Researcher: A tyrosine sits on a strand of our target, an esterase from Mycobacterium, amid a largely polar site.

The target sequence is: MAKYNALDDKARKDLGAPTGNEQKNPDGGVYQQFDGGVIVYKTQAYVVWGKIRDKWNQLGGSQGQLGYPTSDEVDTPDGLKKSTFEHGTITWKPGDAEATVTNG

The starting minibinder, 91 residues long, is: QSSKKRAARLMKGFEKRVVRKYKKAKSNKDKIKVLNEQVKKIVKKIVKKGIPEKAAAREMRRILKEKVKPSQQMIDNQVDIARAKIREARQ

Computed backbone of the complex, before any changes:
């Protein structure tokens, strides 16, 4: 998996070991689960992990209201973690119990 | 007396409830809600009884794959939710 190999050492360590094989969704999207996250590919591969993955999963993941990820997780200037999706955005403030959905 | 047998015994109630409620749900959104609710409930018991995370995840995957039969992504999503909640509760 090219995305996994392109991660830096810290990201690979945080992602951990695969917990399953690569899987293909009916719409052609591909994903692989890891101890610490998931790598998801539809047009480009992205990592979803942490509290953002938890919220995304609760909404049905790739097949839910937000759809597939469109970015890796990034830091915002105001200290949040942020991942973007086809139909919205999830942010998480470190220390909060849950992530927050916008545009859902 | 393996962790597999302990997980299976503990999760018999979860198996019966999730199958019944999932079958009754009319929409994909309601099916997701059922899974979320039932996973939250069984995780509390898994944590209380000290079942190892991997054994609980394996048994949950078996139940969902064999008895509930949602999409593979839904199975993986719910197992991940359960694992995250177990890890969080044990920190």
């Amino acid at each position: 998996m090219a995305k996994y190999n392109a991660l830096d050492d810290k990201a690979r360590k945080d992602l951990g070991a695969p917990t399953g094989n690569e899987q293909k969704n009916p719409d052609g999207g591909v994903y692989q689960q890891f101890d610490g996250g998931v790598i998801v590919y539809k047009t480009q591969a992205y990592v979803v992990w942490g509290k953002i993955r938890d919220k995304w999963n609760q909404l049905g993941g790739s097949q839910g209201q937000l759809g597939y990820p469109t970015s890796d997780e990034v830091d915002t200037p105001d200290g949040l973690k942020k991942s973007t999706f086809e139909h919205g955005t999830i942010t998480w403030k470190p220390g909060d119990a849950e992530a927050t959905v916008t545009n859902g | 007396q393996s962790s597999k047998k302990r997980a299976a015994r503990l999760m018999k109630g979860f198996e019966k409830r999730v199958v019944r409620k999932y079958k009754k749900a009319k929409s994909n959104k309601d099916k997701i809600k059922v899974l979320n609710e039932q996973v939250k409930k069984i995780v509390k018991k898994i944590v209380k009884k000290g079942i190892p995370e991997k054994a609980a995840a394996r048994e949950m995957r078996r139940i969902l794959k064999e008895k509930v039969k949602p999409s593979q992504q839904m199975i993986d999503n719910q197992v991940d939710i359960a694992r995250a909640k177990i890890r969080e509760a044990r920190q």

How do they meet?

Modeller: Every structure and every verdict on binding here comes from computation, not from measurement. That tyrosine, target Y31, meets Q72, Q73 and D76 on the binder's helix 4. The same helix continues past a target helix bearing K51, R53, N57 and Q58, while N36, on binder helix 2, hydrogen-bonds to the backbone of target Q58.

Researcher: The first step pairs R17D in binder helix 1 with A84V in helix 4. What happens?

Modeller: R17 has no lasting contact with the target, and A84 only grazes target D54. Predicted affinity is about unchanged, so the starting design remains the current lead. The new residues engage the target no more than the old ones. Elsewhere, binder D80 loses its hydrogen bond to target Q33, and binder E88 nears the like charge of D54, at no evident net cost.

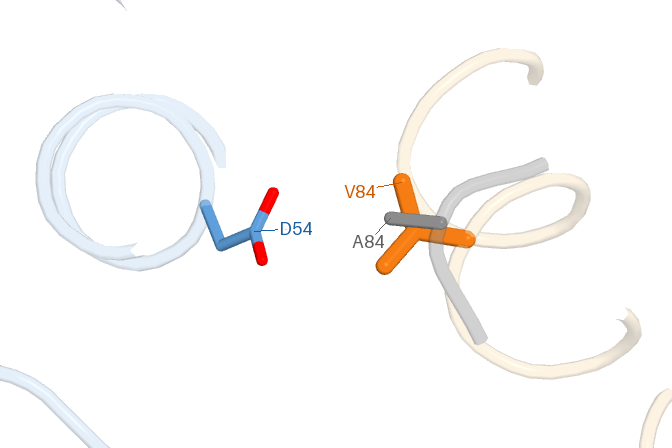
A84V beside target D54, with the old side chain gray, the new one orange and target residues blue. The close-ups each come from a single predicted structure, whose polar contacts are dashed; some don't hold up in repeat predictions, and the text doesn't count them.

Researcher: What about N77D with I81V?

Modeller: Both sit on helix 4. N77 rests against target N57 and hydrogen-bonds to the G60 backbone, while I81 lies against N57 and Q58. The pair scores far below the current lead, and the binder cannot be placed reliably. The added charge or the shorter hydrophobic side chain could be responsible.

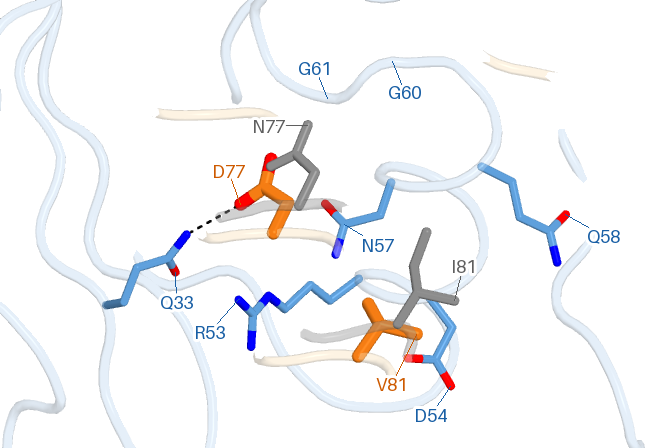
N77D and I81V with target Q33, R53, D54, N57, Q58, G60 and G61.

Researcher: And Q73K on its own?

Modeller: Q73 nestles against target Y31 and S62, hydrogen-bonding to both and to the Q63 backbone. Predicted affinity falls steeply. No dependable binding arrangement emerges, perhaps because an amide can both donate and accept hydrogen bonds, whereas lysine's charged tip only donates.

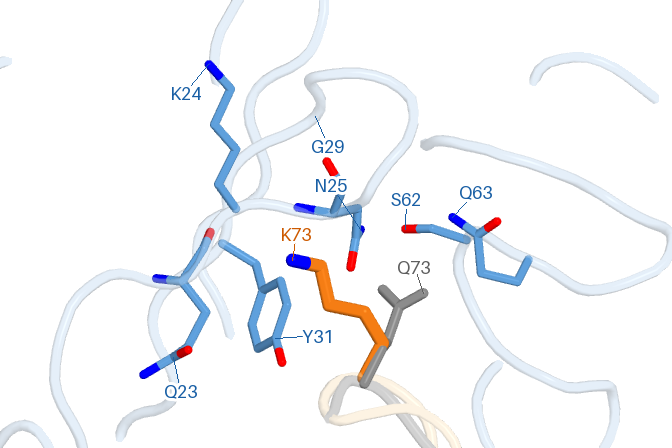
Q73K, laid onto the earlier design's pose, near target N25, Y31, S62 and Q63.

Researcher: How does N77K fare together with E88D?

Modeller: N77 contacts target N57 and G60, and E88, near the end of helix 4, forms a salt bridge with target K51. This variant scores far below the current lead, with its placement uncertain. Lysine may crowd position 77, or aspartate may fall short of K51, but the effects cannot be separated.

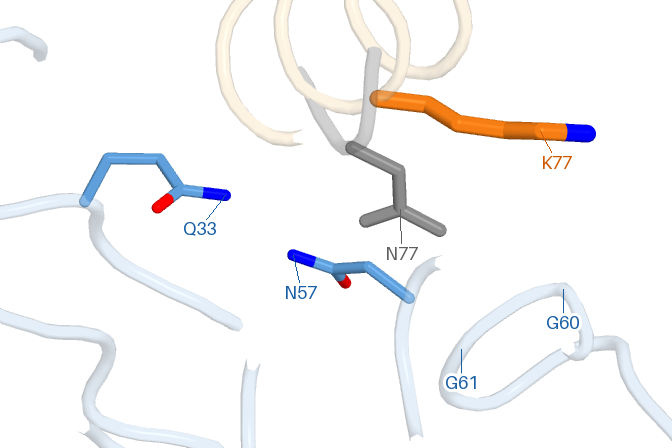
N77K among target Q33, N57, G60 and G61.

Researcher: Over on helix 2, what does I32A do?

Modeller: I32 just brushes target Q58, L59 and G60. There is a large fall in predicted affinity, and no trustworthy model of the complex. Such light contacts don't explain it, though the branched side chain might help hold helix 2 in position.

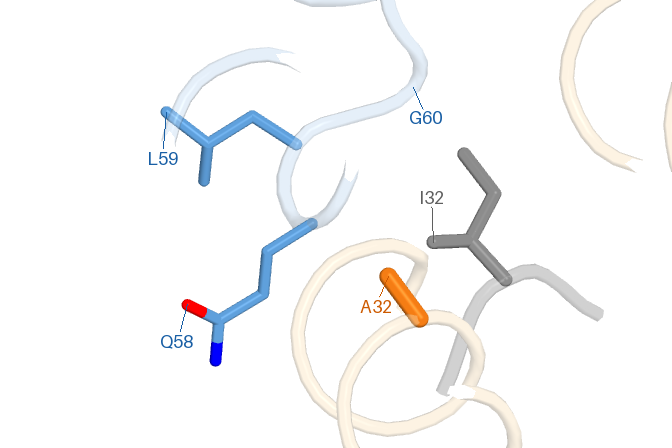
I32A next to target Q58, L59 and G60.

Researcher: What comes of D80Q plus E88R?

Modeller: D80, on helix 4, hydrogen-bonds to target Q33 and forms a salt bridge with R53, while E88 pairs with target K51. The result scores below the current lead. Q80 still touches R53 but loses both polar interactions. R88 finds a salt bridge with target D54, yet lies against the positive K51. Either charge change could account for the loss.

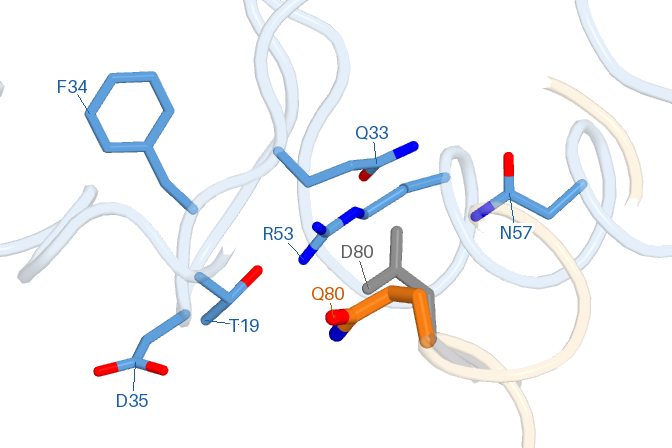
D80Q with target T19, Q33, F34, D35, R53 and N57.

Researcher: The next step is R83Y.

Modeller: R83, also on helix 4, makes a salt bridge with D35 in a target loop. Predicted affinity falls. The binder's position is too uncertain to say what the tyrosine touches, leaving both lost charge and added ring bulk as possible causes.

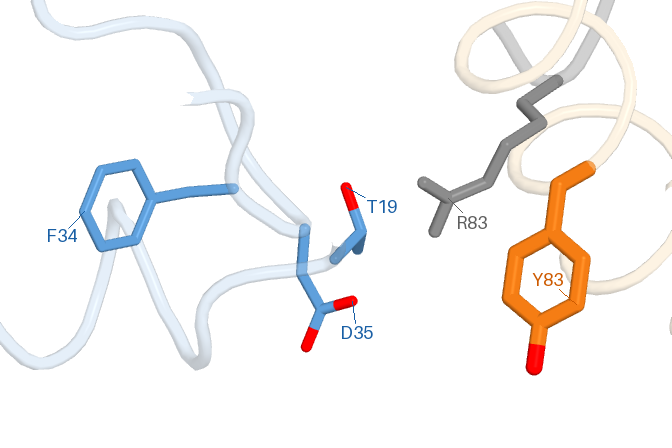
R83Y near target T19, F34 and D35.

Researcher: And R83N, at the same position?

Modeller: This replaces the same partner of target D35, and it scores about level with the current lead, which stays. N83 makes no persistent target contact. The salt bridge therefore seems dispensable, and the trouble with tyrosine more likely lies in accommodating its ring.

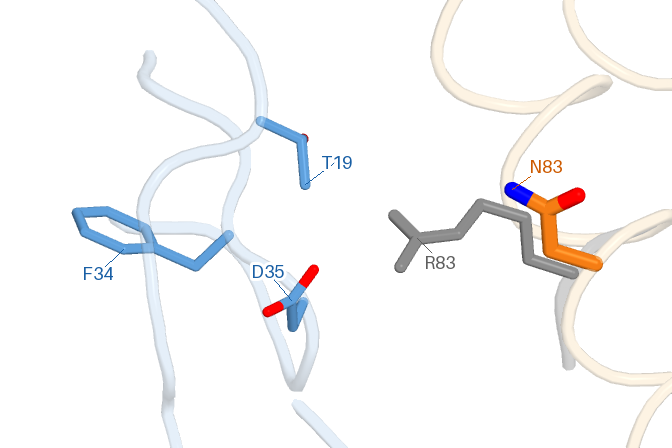
R83N near target T19, F34 and D35.

Researcher: What about I32G combined with E88D?

Modeller: I32 skims target Q58 through G60, and E88 pairs with target K51. The combination scores far below the current lead and has no well-defined docking. Glycine removes the side chain and tends to loosen helices, which fits the alanine result, although E88D may contribute too.

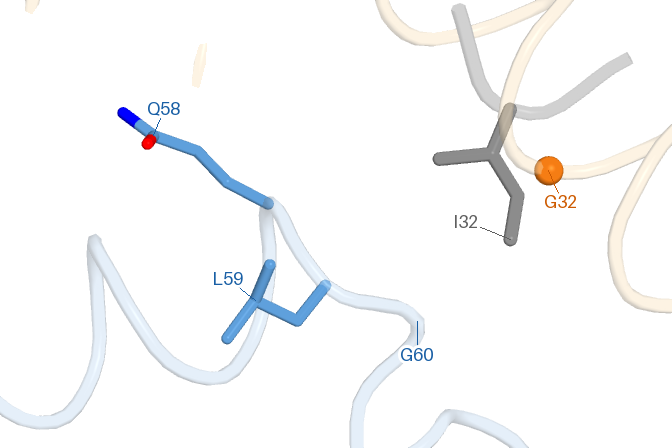
I32G beside target Q58, L59 and G60.

Researcher: How do D76S and R87K do?

Modeller: D76 hydrogen-bonds to target Y31 and leans on Y31 and Q33. R87, further along helix 4, hydrogen-bonds to the backbone of target D35. Predicted affinity falls sharply, and the new contacts cannot be read with confidence. Both replacements are shorter, so either might miss its partner.

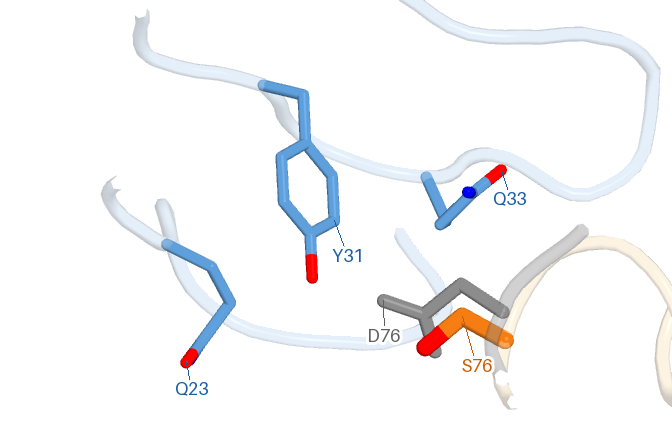
D76S with target Q23, Y31 and Q33.

Researcher: Suppose methionine goes in twice, as I32M and Q73M.

Modeller: I32 lightly meets target Q58 through G60, while Q73 bonds with target Y31, S62 and Q63. This scores far below the current lead, without a reliable bound arrangement. Methionine cannot replace glutamine's side-chain hydrogen bonds, a reading consistent with Q73K, but I32M could share the blame.

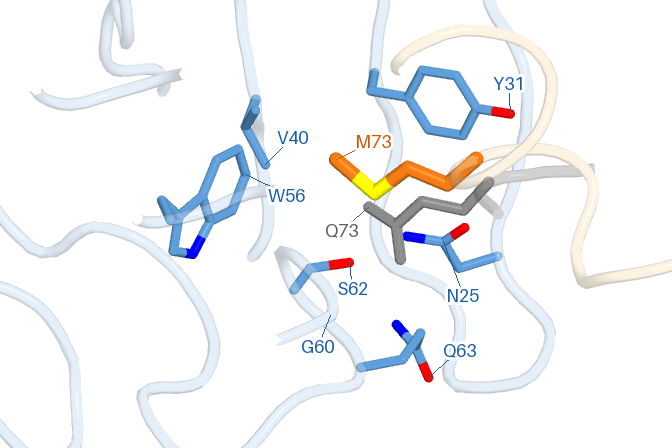
Q73M among target N25, Y31, V40, W56, G60, S62 and Q63.

Researcher: What does D80E change?

Modeller: D80 has its hydrogen bond to target Q33 and its salt bridge with R53. Predicted affinity rises, and this becomes the current lead. E80 keeps the salt bridge, lies against Q33 and reaches target T19 with a hydrogen bond. Extra length with the same charge probably explains the gain, even though binder D76 slips off Q33 and binder R87 comes near the positive R53.

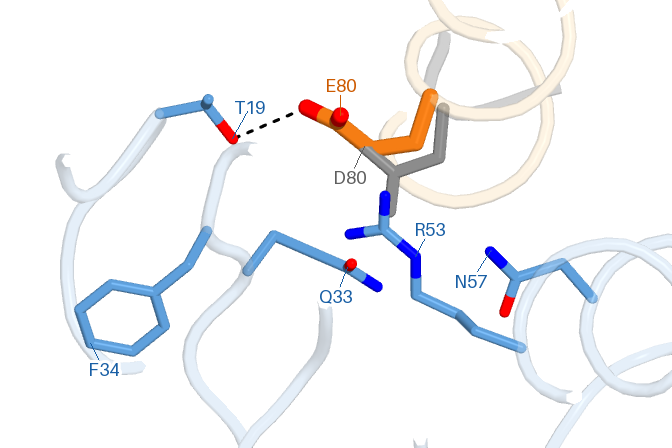
D80E with target T19, Q33, F34, R53 and N57.

Researcher: With E80 carried forward, what about I81N?

Modeller: I81 covers target N57 and Q58. The edit scores below the current lead. N81 hydrogen-bonds to N57 and the backbone of target D54, but no longer rests on Q58. Polar groups must shed water to pair up, so the new bonds may not repay the lost hydrophobic packing.

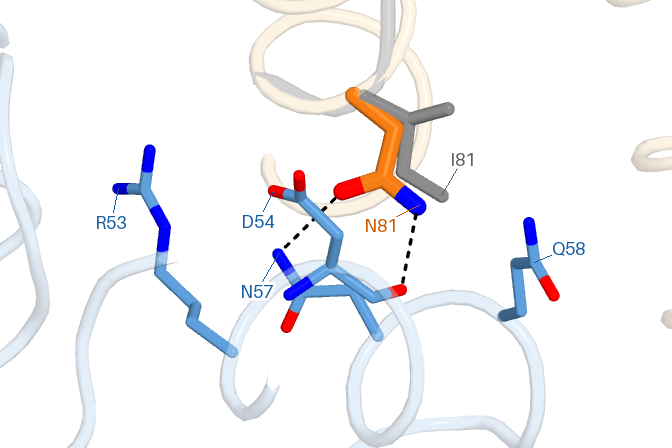
I81N against target R53, D54, N57 and Q58.

Researcher: And N77A?

Modeller: In the current lead, N77 sits against target N57. Predicted affinity holds roughly steady, and the edit is not kept. Alanine still touches N57, with small shifts elsewhere, such as binder I32 settling against target L59. The amide appears unnecessary, so the earlier losses involving this position may reflect added charge or the accompanying edits.

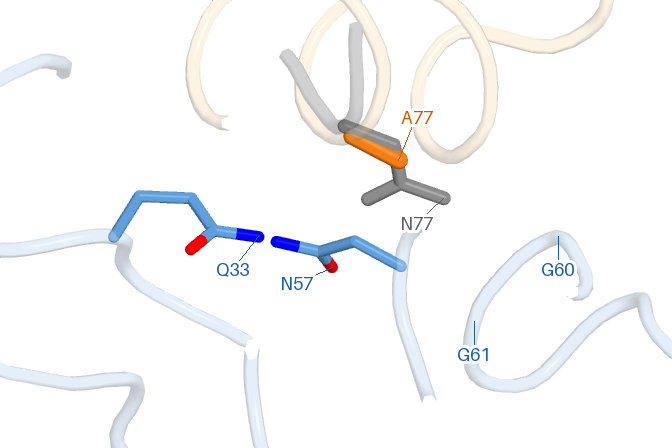
N77A among target Q33, N57, G60 and G61.

Researcher: What follows from D76P with E80Q?

Modeller: D76 hydrogen-bonds to target Y31, and E80 engages target T19, Q33 and R53. Predicted affinity falls a long way, leaving the complex poorly defined. Proline may distort helix 4 and glutamine cannot form the salt bridge, but neither edit is isolated here.

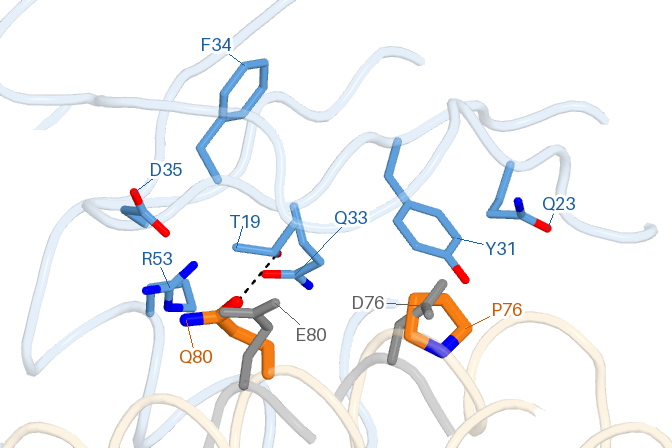
D76P and E80Q with target T19, Q23, Y31, Q33 and R53.

Researcher: How about Q72F?

Modeller: Q72 lies against Q23 on a target strand. The variant scores far below the current lead, and no convincing placement appears. A rigid, nonpolar ring may suit this polar spot poorly, though that modest contact hardly explains so large a loss.

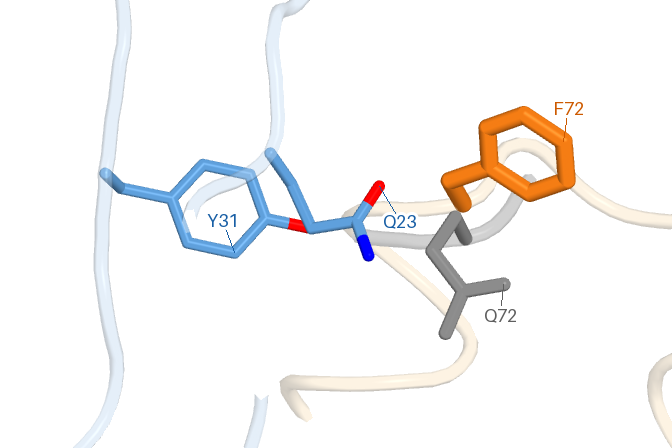
Q72F beside target Q23 and Y31.

Researcher: Back on helix 2, what do N28Y and I32V do together?

Modeller: N28 has no stable target contact, and I32 only grazes target Q58 through G60. The pair scores above the current lead and replaces it. Y28 hydrogen-bonds to the G60 backbone and lies against target G60 and Q63. V32 settles on G60, and binder E80 gains packing against target R53. Glycine leaves backbone exposed for a ring to cover, and valine keeps a branched side chain, so either edit or both may help.

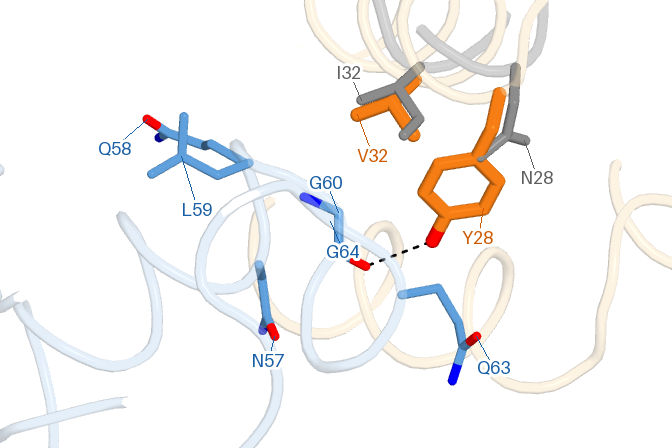
N28Y and I32V with target N57, Q58, L59, G60, Q63 and G64.

Researcher: From that design, what does I81A do?

Modeller: I81 still rests on target N57 and Q58. Predicted affinity falls heavily. A81 makes no steady contact, binder E80 loses its packing and salt bridge with target R53, and binder Q73 loses a hydrogen bond to target N25. Isoleucine's bulk seems to seat helix 4 so that these other interactions can form.

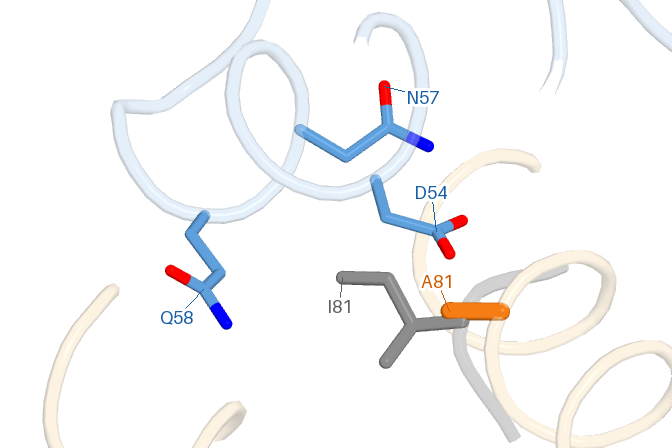
I81A facing target D54, N57 and Q58.

Researcher: And E88W?

Modeller: E88 holds the salt bridge with target K51. With tryptophan, predicted affinity rises, and the edit joins the current lead. W88 lies against K51 and reaches D96 and A97 in a target loop. A broad ring along lysine's hydrocarbon stem plausibly offers more than the ion pair does.

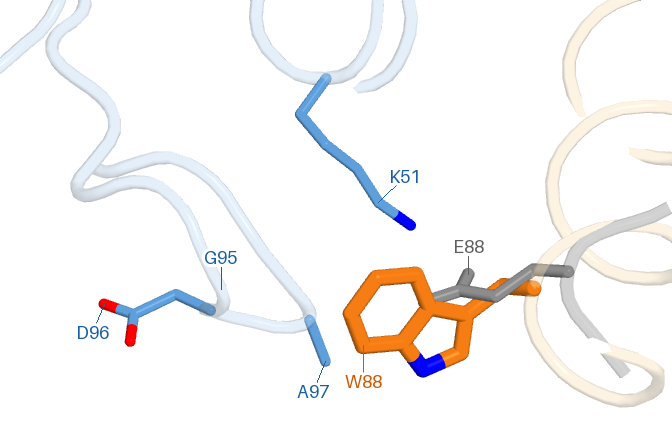
E88W with target K51, G95, D96 and A97.

Researcher: Which design comes out best overall?

Modeller: The one carrying N28Y, I32V, D80E and E88W. It scores far above the start, and its interface is predicted with confidence.

Its sequence is: QSSKKRAARLMKGFEKRVVRKYKKAKSYKDKVKVLNEQVKKIVKKIVKKGIPEKAAAREMRRILKEKVKPSQQMIDNQVEIARAKIRWARQ

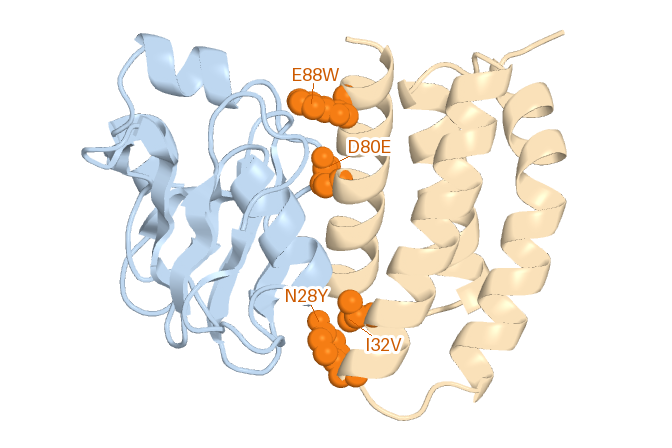
The whole final complex, with the target pale blue, the binder pale orange and side chains that differ from the start as orange spheres.

Researcher: So what does this target want from a binder?

Modeller: The predictions favor a helix with polar residues around target Y31: glutamines at binder positions 72 and 73, and probably aspartate at 76, which is only ever changed alongside another edit. Further along, they favor glutamate at 80 to span target T19 and R53, isoleucine at 81 against target N57 and Q58, and tryptophan at 88 across target K51, D96 and A97. On helix 2, tyrosine at 28 and valine at 32 are favored as a pair, covering target G60.

Binder positions 77 and 83 look less essential, tolerating alanine and asparagine respectively. The predictions argue against phenylalanine at 72, lysine at 73, tyrosine at 83, alanine at 32, and a small or polar residue at 81. On the weaker evidence of paired edits, they also discourage proline or serine at 76, a charge at 77 and losing the negative charge at 80.